# Minibinder variants against a cyanobacterial peptide ABC transporter substrate-binding protein

The target is a peptide ABC transporter substrate-binding protein from Cyanobacteriota, possibly a single domain of it.

Target sequence: MMTQSFLSDANNPTTNQTFSQASPLKEPLKHLLIGSSKAVTSTIHYLQVIGYANVGDWSPLLPSPNPGEVMSILNRPIMVQ

Starting binder sequence: SEVEEEVERIASRMQRVLEANVGRPQTFEVRIEGPDPEDPYNVKPVRLEVKAVSRKGIREVMRIFRRLLRALLRRFRSQ

Every structure and every effect on binding described here is a computer prediction, with no measurement behind it.

## The pairing strand and its surroundings

Candidate 1 combines P40G, V46L, L48E and G57M, and ranks far worse than the starting design. In that design, binder loop residue P40 hydrogen bonds through its backbone to target S36. On the binder's second strand, V46 rests on target L33 and L48 on target H31, while G57 in the second helix only grazes the target. The mutant cannot be placed reliably, so its contacts are unknown. A looser loop or a charge at a nonpolar contact could be responsible, but this candidate cannot separate the causes. The starting design remains the incumbent, the best so far and the basis for the next candidate.

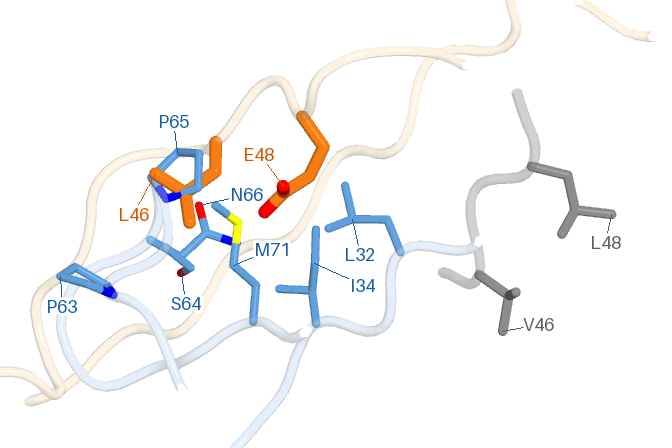
Binder mutations L48E and V46L, laid onto the earlier design's pose near target L32, I34, P65 and M71, with old side chains in gray, new ones in orange and target residues in blue. Here and below, any dashes link polar atoms that lie close in one sampled model; a bond that most other predictions lack is treated as absent in the text.

Candidate 2 makes V46L alone, and predicted binding is essentially unchanged. Leucine lies against target L33 as valine does, so this contact appears to accept either aliphatic side chain. Elsewhere, binder V53 loses its backbone hydrogen bond and packing with target E27. V46L by itself does not account for the loss in candidate 1, and the incumbent stays.

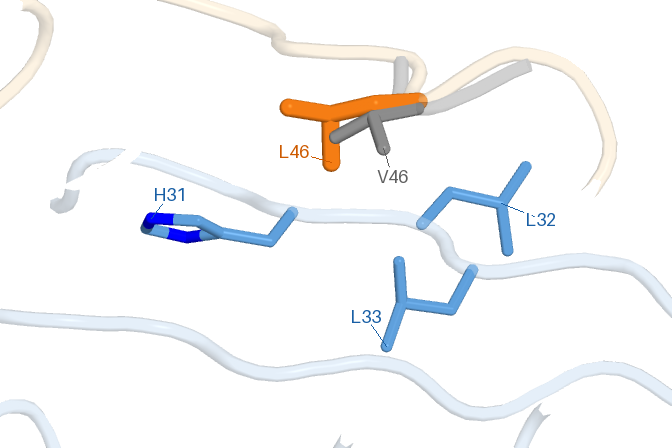
Binder mutation V46L beside target H31, L32 and L33.

Candidate 3 carries Y41D, K44V, V46L and R75F, and is expected to be a much stronger binder. In the loop before the strand, binder Y41 lies against target K38 and S42. Its replacement, D41, keeps the K38 contact and hydrogen bonds to target S36, and a negative charge plausibly suits the nearby lysine. Binder K44 has a salt bridge to target E69 and both packing and a backbone hydrogen bond with target I34, whereas V44 only brushes target L33 and T43. Binder P45 takes over both interactions with I34, and binder L48 now also reaches target L29.

In the binder's second helix, R75 hydrogen bonds to target S42 and T43 and leans on T43 and Y46. F75 gives up those bonds and sets its ring against target S42 and Y46, a reasonable match for a helical surface bearing a tyrosine. Adjusted strand pairing, the loop hydrogen bond and aromatic packing may each contribute, but none is isolated. All four mutations are carried into the new incumbent.

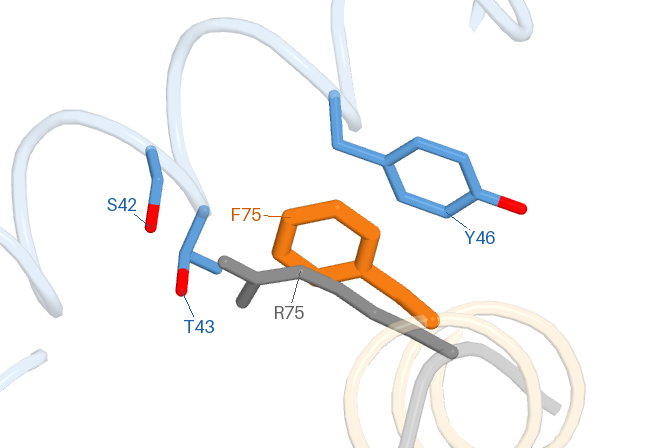
Binder mutation R75F with target S42, T43 and Y46.

Candidate 4 introduces L46G, a large predicted loss. Binder L46 covers target L33 in the incumbent, and with glycine there the binder has no dependable position on the target. Glycine removes the nonpolar side chain and makes a strand more flexible, and either effect could undermine the pairing. Since valine and leucine behave alike in candidate 2, having a hydrophobic side chain seems to matter more than its exact shape. L46 is kept.

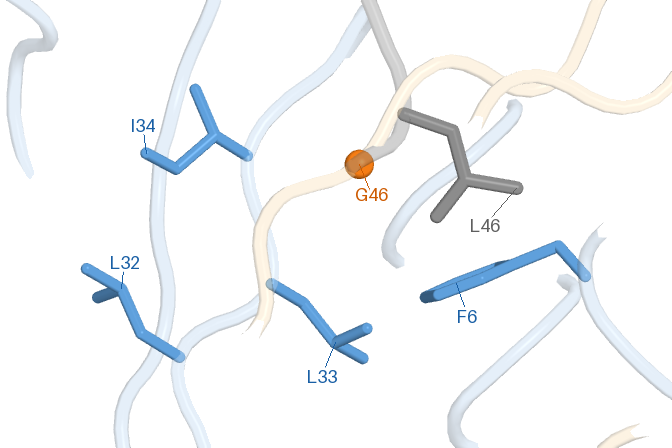
Binder mutation L46G near target F6, L32, L33 and I34.

With D41G, L46E, E60L and F76V, candidate 5 ranks far below the incumbent. Before mutation, binder D41 engages target S36 and K38, and binder L46 meets target L33. In the binder's second helix, E60 touches target I78, and F76 skims target A39 and T43. The modelled complex is too uncertain to show what replaces these contacts. Glutamate is a poor partner for a leucine, which fits a hydrophobic preference at binder position 46, although the other mutations may share the blame. None is retained.

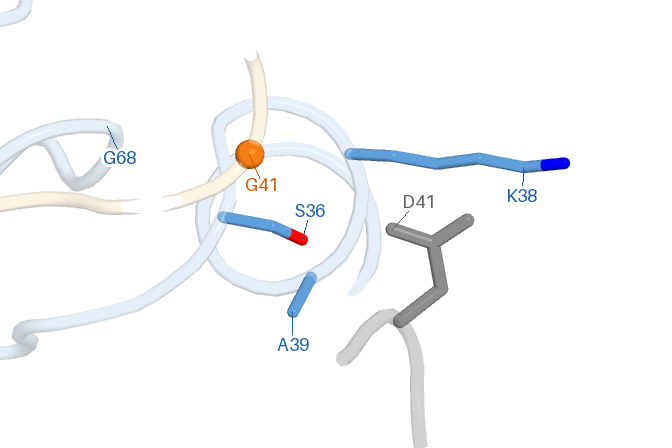
Binder mutation D41G, laid onto the earlier design's pose, with target S36, K38, A39 and G68.

## Leucines of the helix and strand

Candidate 6, L72G, is predicted to diminish binding sharply. L72 projects from the binder's second helix onto L47 in a target helix, and no trustworthy arrangement emerges for the mutant. Glycine would leave a gap in this leucine pairing and is also unfavorable within a helix, so the damage could involve both the interface and the binder's own fold. The incumbent holds.

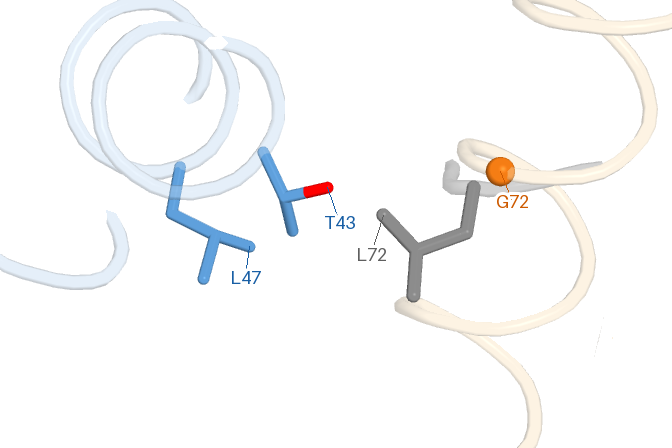
Binder mutation L72G opposite target T43 and L47.

Candidate 7 tests L48E by itself, and predicted binding is greatly reduced. On the binder strand, L48 sits against target L29 and H31. The glutamate variant has no reliable placement, probably because a carboxylate is costly to remove from water and cannot replace leucine's nonpolar packing. This makes L48E a plausible contributor to the loss in candidate 1, though the background differs. Leucine stays.

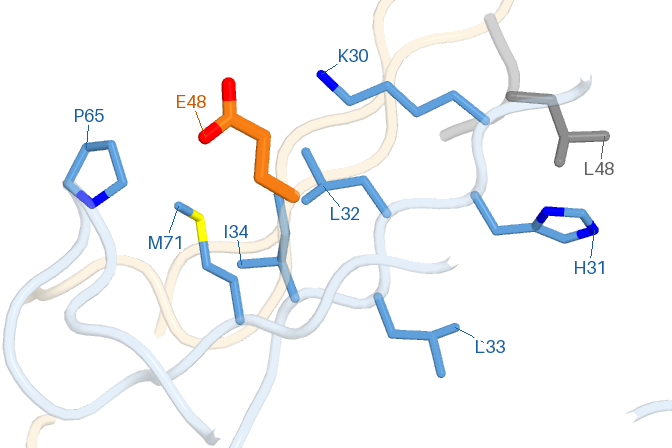
Binder mutation L48E, laid onto the earlier design's pose, near target K30 through I34, P65 and M71.

Candidate 8 makes L72F and ranks far worse. The contact between binder L72 and target L47 is again at stake, and the new complex is too doubtful to interpret. Phenylalanine preserves hydrophobicity, but its broad, rigid ring may not fit between the helices. Together with L72G, this suggests a site that needs a particular size and shape. The incumbent keeps L72.

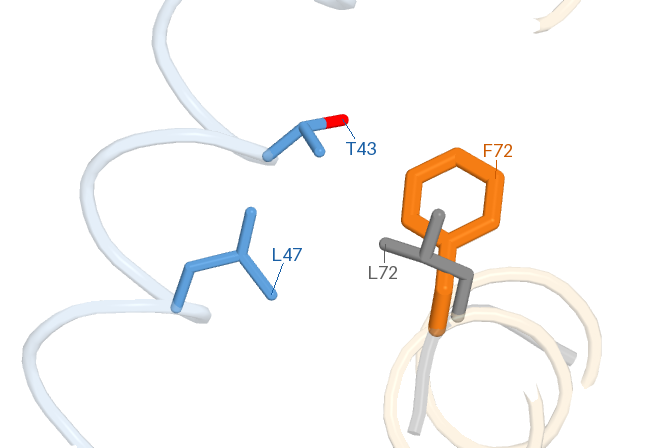
Binder mutation L72F, laid onto the earlier design's pose, beside target T43 and L47.

## The loop after the strand and the helix face

Candidate 9 introduces K51P, a large predicted gain. Binder K51, in the loop just beyond the pairing strand, makes only glancing contact with target E27. Proline nestles against target E27, P28, I78 and V80, joining stretches that lie far apart in the target's sequence. Nearby, binder V53 shifts its packing from target E27 to V80, and binder S54 hydrogen bonds to the backbone of V80 through both its own backbone and its side chain. Binder E60 and V61 lose contact with target I78.

The compact ring probably suits this largely nonpolar patch better than a flexible lysine, and its restricted backbone may steer the loop toward the target's C-terminal end. This candidate becomes the incumbent.

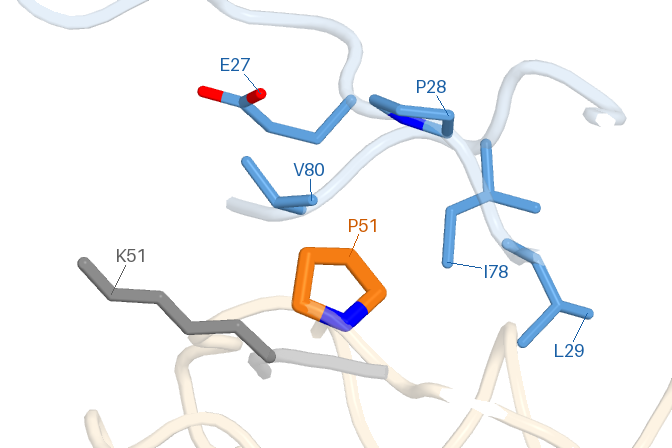
Binder mutation K51P among target E27, P28, L29, I78 and V80.

Candidate 10, A71V, ranks about level with the incumbent. In the binder's second helix, alanine scarcely reaches target Y46 and I50, while the larger valine makes contact with both. Binder K56 also picks up target Q81, but binder R67 no longer rests on target Y52. These changes may offset one another, and added nonpolar contact alone does not ensure a predicted gain. A71 remains.

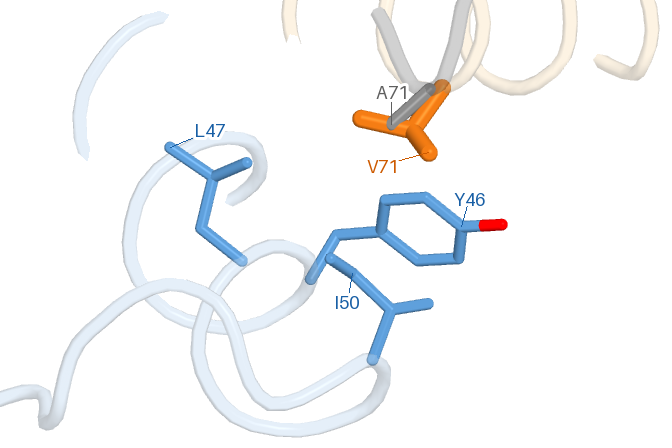
Binder mutation A71V facing target Y46, L47 and I50.

## The start of the pairing strand

Candidate 11 makes P45I, and predicted binding is improved. At this binder strand position, proline and isoleucine both touch target I34 and share a backbone hydrogen bond with it. Elsewhere, the salt bridge from binder E49 to target K30 disappears, as does the close approach of two positive charges, binder R67 and target R76. The direct contacts do not explain the gain. One possibility is backbone preference, since isoleucine favors strands and restores the amide hydrogen that proline lacks. P45I joins the incumbent.

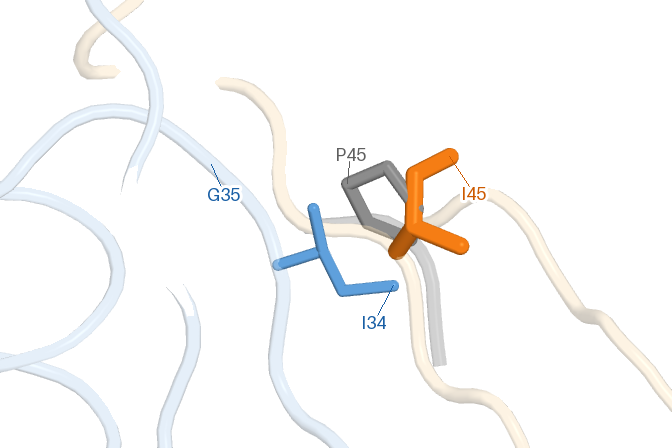
Binder mutation P45I next to target I34 and G35.

Candidate 12 follows with I45V, which leaves predicted binding about the same. Valine preserves the backbone hydrogen bond and packing with target I34. Both side chains are beta-branched and comfortable in strands, consistent with backbone preference explaining the advantage over proline. Binder R67 is again close to target R76 with no evident cost, so relief of that repulsion is a less likely explanation for candidate 11. I45 is retained.

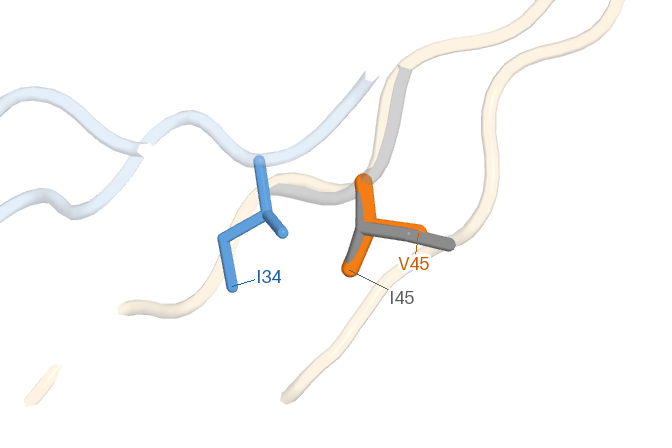
Binder mutation I45V against target I34.

## The binder helices and the loop beside the target's C-terminus

Candidate 13 carries R67F and is expected to bind about as well as the incumbent. From the binder's second helix, R67 hydrogen bonds to the backbone of target I50 and G51 and lies along target Y52. Phenylalanine cannot make those bonds, but contacts target I50 and Y52 with its ring. Polar bonding and nonpolar packing seem to trade about evenly here, and the mutation is not adopted.

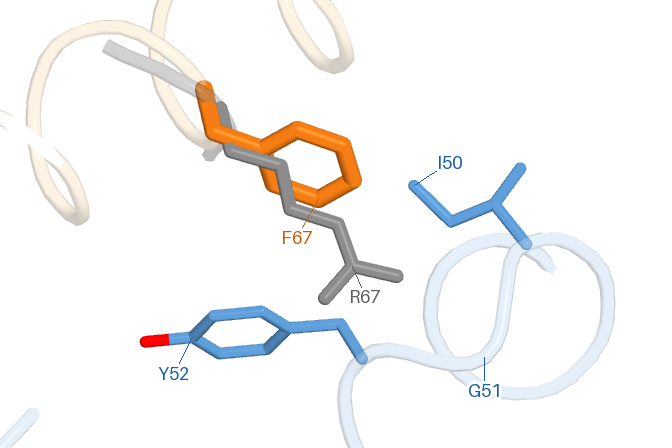
Binder mutation R67F with target I50, G51 and Y52.

For candidate 14, A20N, the ranking is essentially unchanged. Position 20 lies in the binder's first helix, where neither alanine nor asparagine makes a lasting contact with the target. Asparagine is generally less suited to helices, but any such cost is not apparent here. The incumbent stands.

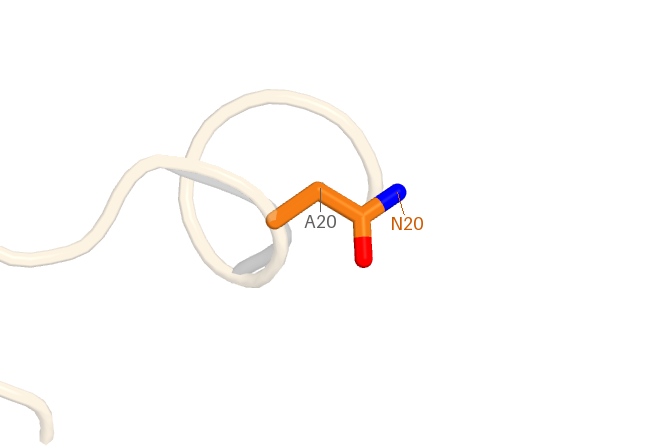
Binder mutation A20N, with no target residue close enough to be drawn.

Candidate 15 introduces A52L, with neither a predicted gain nor a loss. Alanine in this binder loop only brushes target V80, and leucine does no more despite its size. Binder P51 loses its contact with V80, binder E49 regains its salt bridge to target K30, and binder R67 approaches target R76. The added bulk appears to find no useful surface, and A52 stays.

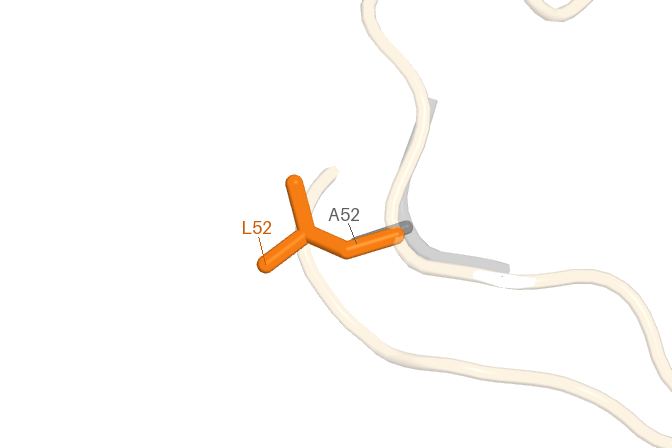
Binder mutation A52L, with no target residue near enough to appear.

Candidate 16 makes S54I and ranks alongside the incumbent. Isoleucine loses the hydrogen bond from the serine hydroxyl to target V80, but keeps the backbone pairing with V80 and the contact with target Q81. Binder E60 returns to target I78, and binder R67 again lies near target R76. The hydroxyl seems dispensable, perhaps because the backbone supplies the main attachment at this loop position. The mutation is not carried forward.

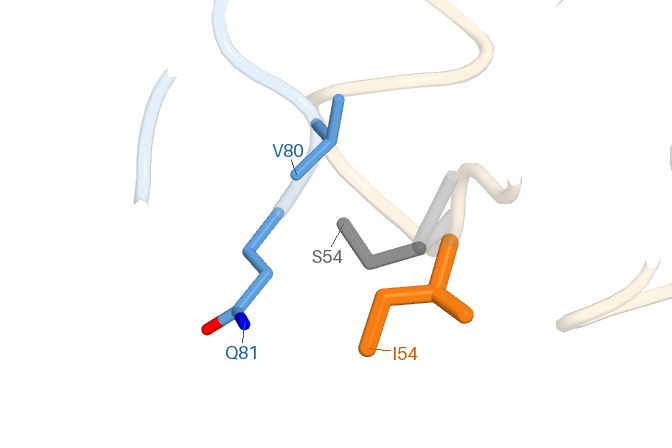
Binder mutation S54I beside target V80 and Q81.

## The whole interface

The best design overall is candidate 11, which differs from the start by Y41D, K44V, P45I, V46L, K51P and R75F. It ranks far better than the starting design, and its interface is predicted with confidence.

Final binder sequence: SEVEEEVERIASRMQRVLEANVGRPQTFEVRIEGPDPEDPDNVVILRLEVPAVSRKGIREVMRIFRRLLRALLRFFRSQ

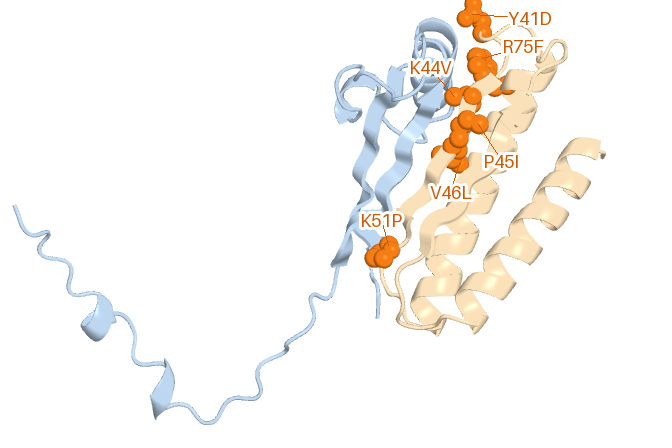
The whole final complex, with the target in pale blue, the binder in pale orange and side chains that differ from the start as orange spheres.

The predictions favor a binder strand whose positions 45, 47 and 49 pair through the backbone with target I34, L32 and K30. On that strand they prefer isoleucine or valine to proline at 45, accept leucine or valine at 46 against target L33, and favor leucine at 48 against target L29 and H31. Just past the strand, proline is preferred to lysine at binder position 51, with the following loop lying along target V80.

On the binder's second helix, I64 and L68 cover the region around target Y52, and position 72 favors leucine against target L47. Binder D41, V44 and F75 are supported only as a group, together with L46. The substitutions tried at binder positions 20, 52, 54, 67 and 71 make little predicted difference. The clearest things to avoid in the binder, by these predictions, are glycine at 46 or 72, glutamate at 48, and the bulk of phenylalanine at 72.